# Reshaping a nanobody against MPT53

The target was the soluble secreted antigen MPT53, from Actinomycetes: MPRRLTASLAAAAILLAACGPSNAESERSDNAASTPPAAHGQTARVPTQLQFSAKTLDGQPFSGESLSGRPSVLWFWAPWCPRCQRDAPTVAQVAAANAAVTFVGVAARAQLSDMRSFVDTYRLGGITQLDDTDGTIWARFGVTHQPAYAFVDSKGSVDVVKDSMPESQLTERVRALAAR

Our starting binder was a 125-residue nanobody: QVQLVESGGGVVQTGDSLMLSCTVSGHTRSIVQAGWFRQTPRKQREFVAAINWSSGTTIYGNSVKGRFTVSRDNAKNMVYLRMNSLKPEDTAVYFCAVFIPTTDDDDDGDYYEYWGQGTQVTVSS

The predicted pose of the binder on its target:
């Protein structure tokens, strides 16, 4: 059963066009729009890709909605994958150097004990690590093969890179994400 | 068409050893990684062991580390799993898998996963 990534991901680039000052009524983390609350739009506050519930590898609840409104990077990995092993030190280093961007690891395709061992081995405990053993978060981002990265800006636009990432490229993308 | 054929499964006793083999054929691009996975009824597939095809670097699931050894023969396109000190909880259908690039350009990071049909290993208590 061969699997193939289709290049079609997130065609749902939802643009919250901040047109009128009358939109920001019930946003809690949104500070700007225009109605009493100045946010525009009464409307979608959380991109569809972030509307999930999960547990961390330690069993703590996590809501994807908590990432809304700030730039984030989701890193999709499996502990047996050599490319993920190669990327792990780079991910840890870049995450530590860029506190303005929230990093989240999304682990799948292995048992919890192997995922936890990977986190310990590569010192990834400073990054929130999600248990996606059922693959539902991976599927939300159109990810079927590791490693992959989802770059989510503060407005909820998602760009998925289905590849290993050199440190210089990851750093550049993270800093660009933080500057927006 | 890429085909994977496992062999070497069977019924053994606790403490025994077995060697599984997997022959890979029909691929036109180089294998990137090969590995072994196992499954029991009503459970998700468990990672057992993997080997990077070019470097030979190996990784093991925690439940088998120290008892199982994965290896490959690049010239014969074969993947092996030596299983020592077998326990009843090692009873499962064992699948080999390989990862092969979708294009000749490895930089895009996209690959096909190919799986064998599985071979049963049963360790009697």
């Amino acid at each position: 059963m061969p699997r193939r990534l289709t290049a079609s991901l997130a065609a749902a680039a939802i643009l919250l066009a901040a047109c009128g000052p009358s939109n920001a009524e019930s946003e809690r983390s949104d500070n700007a729009a225009s109605t009493p609350p100045a946010a525009h739009g009464q409307t979608a506050r959380v991109p569809t890709q972030l509307q999930f519930s999960a547990k961390t590898l330690d069993g703590q609840p996590f809501s994807g909605e908590s990432l809304s409104g700030r730039p984030s990077v989701l890193w999709f990995w499996a502990p047996w994958c050599p490319r993920c092993q190669r990327d792990a030190p780079t991910v840890a280093q870049v995450a530590a150097a860029n506190a303005a961007v929230t990093f989240v690891g999304v682990a799948a395709r292995a048992q919890l004990s192997d995922m936890r061992s990977f986190v310990d081995t590569y010192r990834l405990g400073g990054i929130t690590q999600l248990d996606d053993t059922d693959g539902t978060i991976w599927a939300r981002f159109g990810v079927t093969h590791q490693p992959a990265y989802a770059f989510v800006d503060s407005k909820g636009s998602v760009d998925v890179v289905k590849d290993s990432m050199p440190e210089s490229q990851l750093t550049e993308r993270v800093r660009a994400l933080a500057a927006r | 068409q890429v085909q994977l054929v496992e062999s070497g499964g069977g019924v053994v006793q606790t403490g025994d050893s077995l060697m599984l083999s997997c022959t890979v054929s029909g691929h036109t691009r180089s294998i990137v990684q090969a590995g072994w996975f196992r499954q029991t009824p009503r459970k998700q597939r468990e990672f057992v062991a993997a080997i990077n095809w070019s470097s030979g670097t190996t990784i093991y699931g925690n439940s088998v580390k120290g008892r199982f050894t994965v290896s490959r023969d690049n010239a014969k396109n074969m993947v092996y799993l030596r299983m020592n000190s077998l326990k009843p909880e090692d009873t499962a259908v064992y699948f080999c898998a390989v990862f092969i690039p979708t294009t000749d350009d490895d930089d895009d990071g996209d690959y096909y996963e190919y799986w064998g049909q599985g071979t049963q290993v049963t360790v009697s208590s």

Let's begin with the site. The target's loop residue W80 sat against the binder's F37, F47, I59, F99 and Q33. On one side, the binder's framework reached target Q111, S113, D114, S117 and T133. On another, its third binding loop, CDR3, met target R109 and H145. Numbering runs sequentially along each chain, without an antibody scheme.

Every structure and outcome here was computed, and nothing was measured in a lab. Each round mutated the best binder so far, which we'll call the reference.

## Round 1: Y112->D

Y112, in CDR3, had no steady contact with the target. Carrying Y112->D, the binder was predicted to attach less firmly. No reliable pose emerged, so contacts couldn't tell us why.

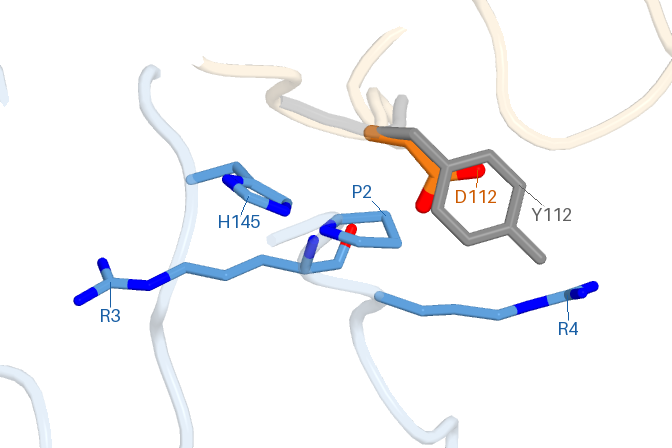
Y112->D overlaid on the reference pose near target P2, R3, R4 and H145, with the old side chain gray, the new orange and target residues blue. Here and below, any dashes link polar atoms that lie close in one sampled model; the description keeps to bonds found in a majority of the models.

## Round 2: N52->K + T57->S + Y112->D

Neither N52 nor T57, both in CDR2, held the target steadily, nor did Y112. The predicted outcome against the reference was a loss. The pose shifted, and K52 only grazed target Q85. The shared Y112->D may have contributed in this setting.

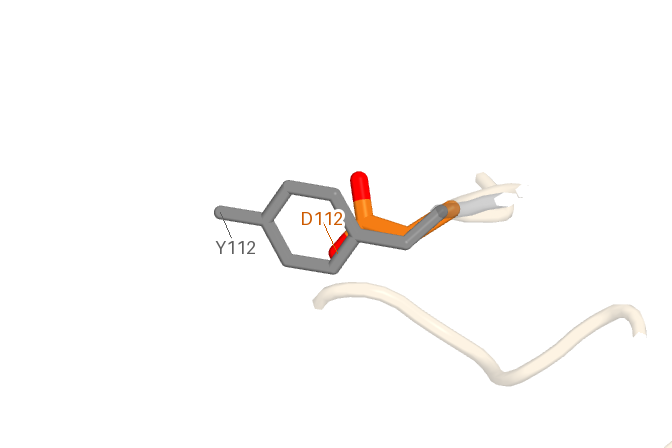
Y112->D, with the old binder overlaid on the new pose.

## Round 3: Y111->F + Y112->F

Y111 lay against target H145 and hydrogen-bonded to it through its own backbone, while Y112 had no regular partner. With both mutations, the binder was expected to bind far worse than the reference. It found no dependable pose. Only two hydroxyls had gone, and the starting contacts didn't explain the cost.

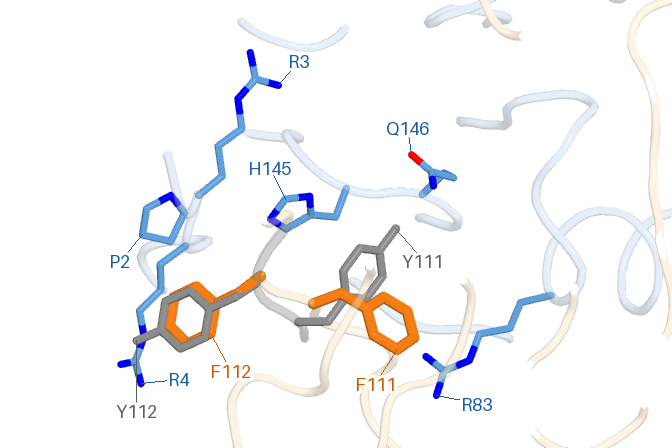
Y111->F + Y112->F on the reference pose, near target R3, R4, R83, H145 and Q146.

## Round 4: F99->W + P101->S

In CDR3, F99 rested on target W80, and P101 made no lasting contact. The pair neither helped nor hurt predicted binding, so we kept the starting design. In a shifted pose, W99 touched target W80 and P82, and binder Y111 also reached P82. A larger aromatic ring was apparently tolerated.

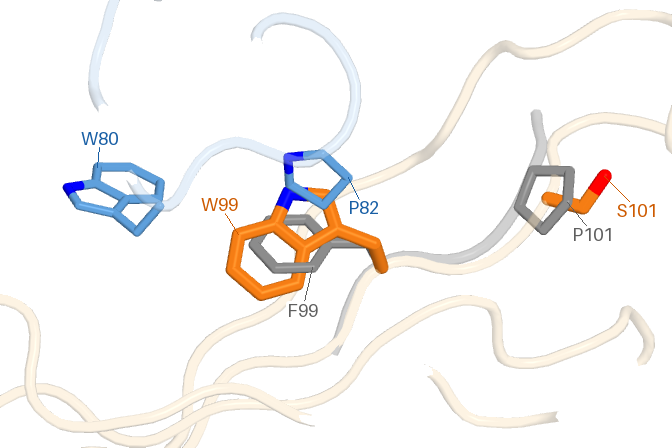
F99->W + P101->S beside target W80 and P82, with the old binder on the new pose.

## Round 5: S55->D + P101->T + D108->F

S55 in CDR2 and P101 had no steady partners, and D108 in CDR3 only brushed target K162 and D163. With these three mutations, the binder was predicted to attach more firmly, and it became the reference.

The pose shifted. F108 settled against target S164, M165 and P166, and the binder's G109 backbone hydrogen-bonded to target R83. Methionine and proline offer a nonpolar surface suited to a phenyl ring. Since D55 and T101 stayed unengaged, F108 was the likeliest contributor, though it wasn't tested alone.

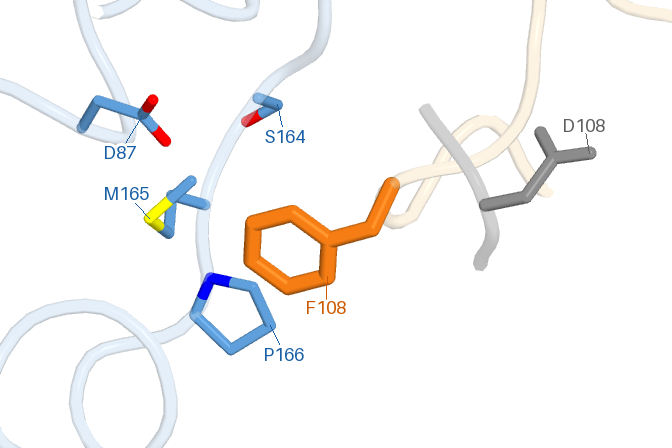
D108->F near target D87, S164, M165 and P166, with the old binder on the new pose.

## Round 6: F108->D + G109->D

F108 covered target S164 through P166, and G109 bonded to target R83. Relative to the reference, the computed outcome was a loss. The binder moved, neither aspartate held a contact, and its Y111 lost a hydrogen bond to the target's Q146 backbone. Uncovering the nonpolar patch probably played a part.

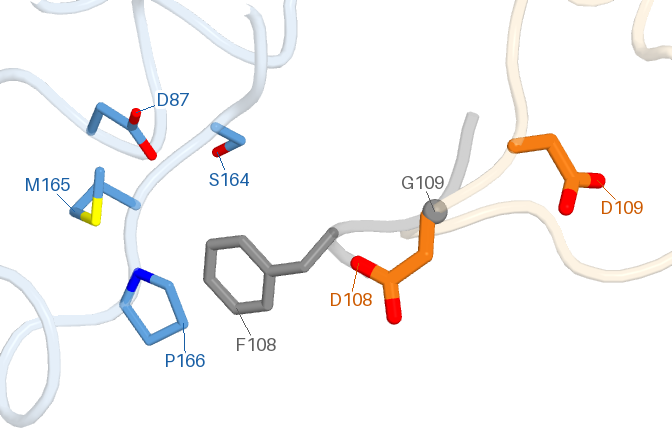
F108->D + G109->D near target D87, S164, M165 and P166.

## Round 7: F99->D + Y111->T

F99 touched target W80, while Y111 now leaned on target R83 and hydrogen-bonded to Q146. Carrying both mutations, the binder was modelled as binding far worse than the reference. It had no trustworthy pose. Two short polar side chains presumably couldn't fill the space of two rings.

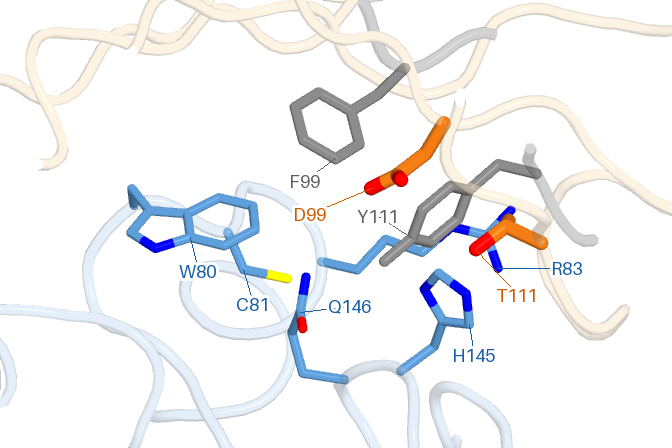
F99->D + Y111->T near target W80, C81, R83, H145 and Q146.

## Round 8: V32->F + I59->L

V32 in CDR1 had no steady contact, and I59 in CDR2 sat against target W80. These mutations greatly helped predicted binding, and both were carried forward.

L59 still touched W80, and F32 found no partner. The new contacts were in CDR3: F108 met target R86 and made a backbone hydrogen bond to R83, while G109 made one to target D163. Perhaps the mutations seated the binder better, but we can't divide the credit.

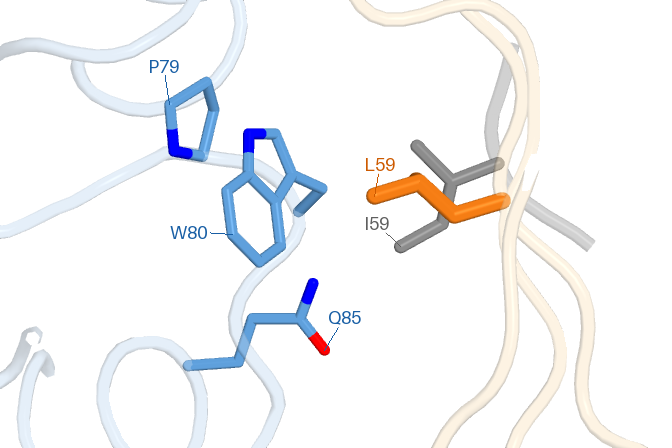
I59->L beside target P79, W80 and Q85.

## Round 9: L59->F + F99->R

L59 and F99 both pressed against target W80. With the two replaced, the binder was expected to attach far less firmly. No reliable pose remained. Extra bulk at one position and a charge at the other may have spoiled the fit around the tryptophan.

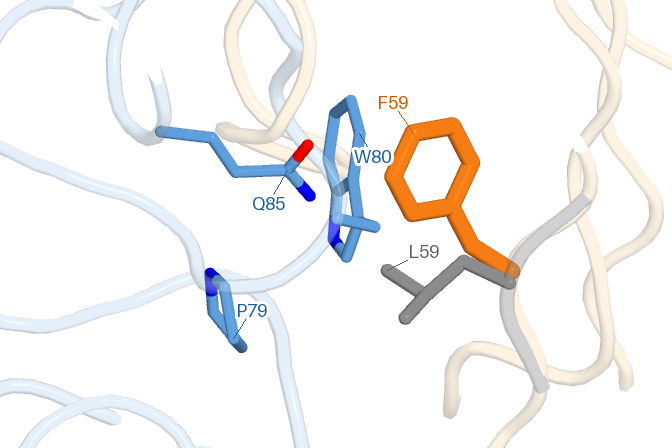
L59->F on the reference pose, beside target P79, W80 and Q85.

## Round 10: T57->S + Y112->D

Neither T57 nor Y112 engaged the target steadily. The predicted outcome against the reference was a gain, and we kept both mutations. Neither new residue made a steady contact to explain it. Notice that both appeared in the loss in round 2, and Y112->D lost alone in round 1. Their effect seemed to depend on the surrounding design.

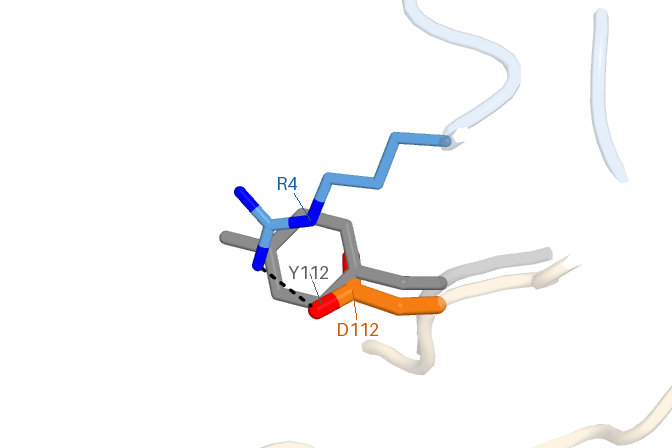
Y112->D near target R4.

## Round 11: L59->F + D105->T

L59 rested on target W80, and D105 in CDR3 skimmed target R83. Carrying this pair, the binder was predicted to bind far worse than the reference.

F59 met target Q85 instead of W80, and T105 held nothing. The shifted binder picked up contacts with target P82, R83 and H145, but its framework lost contacts with target S113, D114 and T133. As in round 9, a ring may have fitted poorly at position 59.

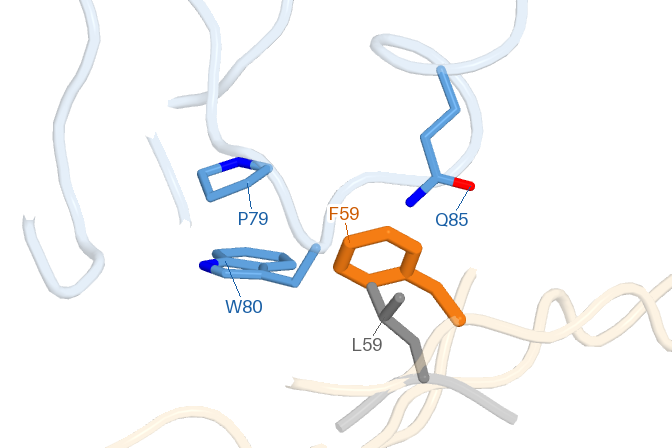
L59->F beside target P79, W80 and Q85.

## Round 12: Q33->E + L59->H + F108->Y

Q33 in CDR1 hydrogen-bonded to the target's W80 backbone and touched P82. L59 met target W80, and F108 held target R83 and S164 through P166. Together, the mutations badly hurt computed binding. No convincing pose was found. Each made a packing residue more polar, so any could have been responsible.

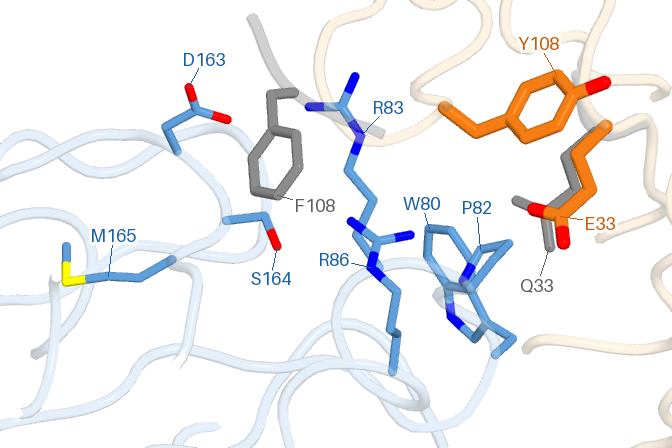
Q33->E + F108->Y on the reference pose, near target W80, P82, R83, S164 and M165.

## Round 13: F99->V + E113->M

F99 lay on target W80, while E113 in CDR3 formed a salt bridge with target R109 and touched H145. With both mutations, the binder was predicted to attach far less firmly. Its pose was uncertain. Valine has less reach than phenylalanine, and methionine cannot form a salt bridge, so both plausibly mattered.

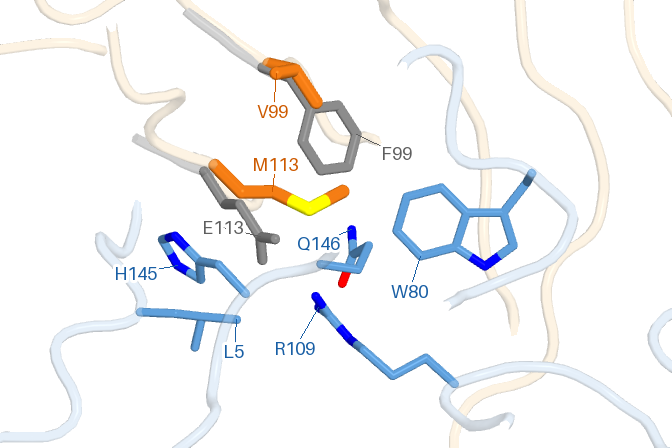
F99->V + E113->M on the reference pose, near target W80, R109, H145 and Q146.

## Round 14: S30->N

S30 in CDR1 had no lasting target contact. Compared with the reference, the computed outcome was a gain, and N30 was retained. Here the credit belonged to a single mutation, yet asparagine made no steady contact either, leaving the reason open.

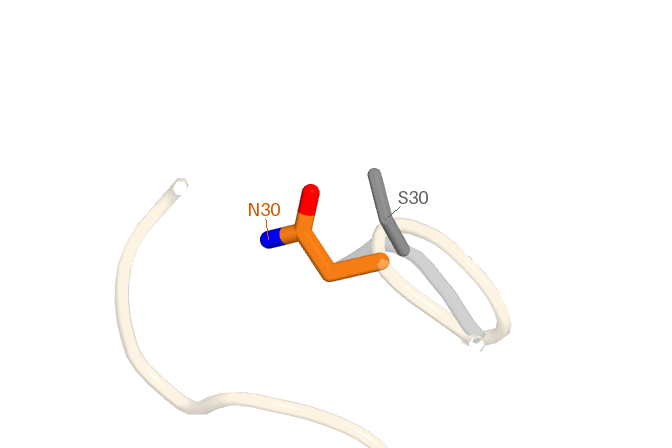
S30->N, with no target residue close enough to draw.

## Round 15: F32->Y + F108->D

F32 had no steady partner, while F108 covered target S164 through P166 and bonded to R83. Carrying these mutations, the binder was expected to bind far worse than the reference.

Y32 reached target P82. D108 kept the backbone bond but lost the packing, and neighbouring binder D107 let go of target R83 and R86. The phenyl ring may have both covered the patch and steadied the loop, although Y32 could share the blame.

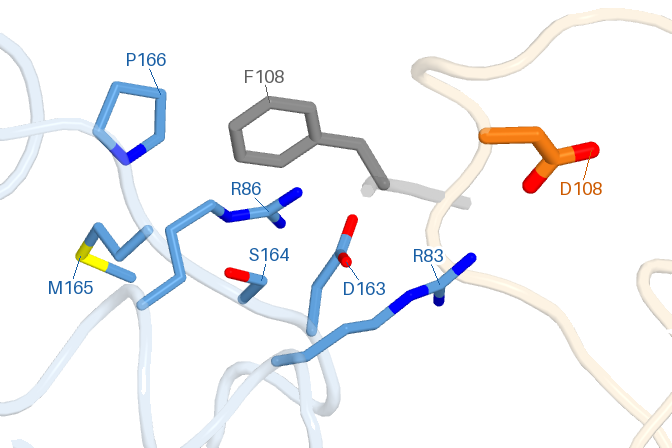
F108->D near target R83, R86, D163, S164, M165 and P166.

## Round 16: G109->D + D112->T

G109 made backbone hydrogen bonds to target R83 and D163, and D112 by now had a salt bridge with target R4. The mutations hurt predicted binding.

D109 gained salt bridges with target R83 and R86, but sat near the like charge of target D163. T112 lost target R4, and binder D107 lost its hold on R83 and R86. The new salt bridges apparently couldn't repay those costs.

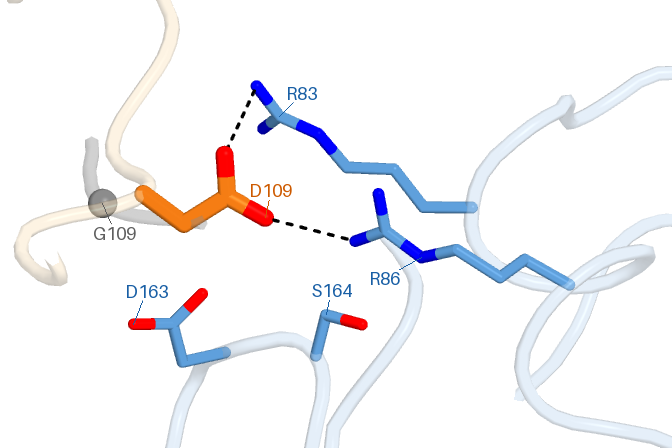
G109->D near target R83, R86, D163 and S164.

## What this target wants from a binder

The best design came from round 14: QVQLVESGGGVVQTGDSLMLSCTVSGHTRNIFQAGWFRQTPRKQREFVAAINWSDGSTLYGNSVKGRFTVSRDNAKNMVYLRMNSLKPEDTAVYFCAVFITTTDDDDFGDYDEYWGQGTQVTVSS

It carried S30->N + V32->F + S55->D + T57->S + I59->L + P101->T + D108->F + Y112->D. Its interface was confidently modelled, and its predicted binding was far better than at the start.

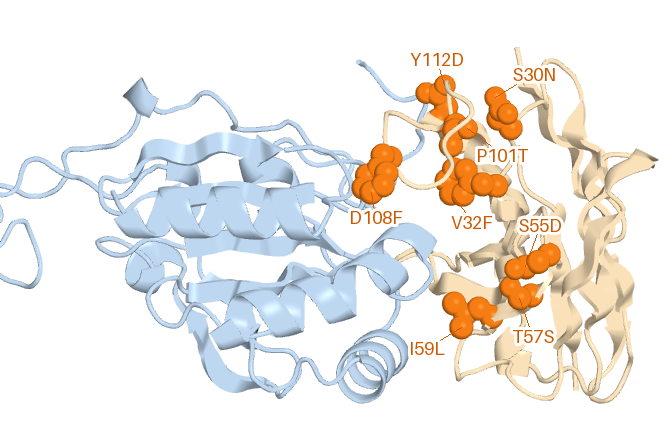
The final complex, with the target pale blue, the binder pale orange and the mutated side chains as orange spheres.

So what did the predictions favor? First, a snug surround for target W80: binder Q33, F37 and F47, an aliphatic residue such as leucine at 59, and an aromatic at 99. Second, phenylalanine at binder 108 against target S164 through P166, with the backbone of binder residues 106 to 109 bonding to target R83. Third, matched polar partners: binder D107, D112 and E113 faced target R86, R4 and R109 respectively, binder Y111 bonded to target Q146, and framework N62 held the target helix at S113, D114 and S117.

The predictions disfavored designs with a ring at binder 59, a small or charged residue at 99, aspartate replacing F108 or G109, or substitutions at Y111 or E113. Those lessons came from combined mutations, so treat them as inferences. And consider retrying a rejected mutation once the rest of the design has changed.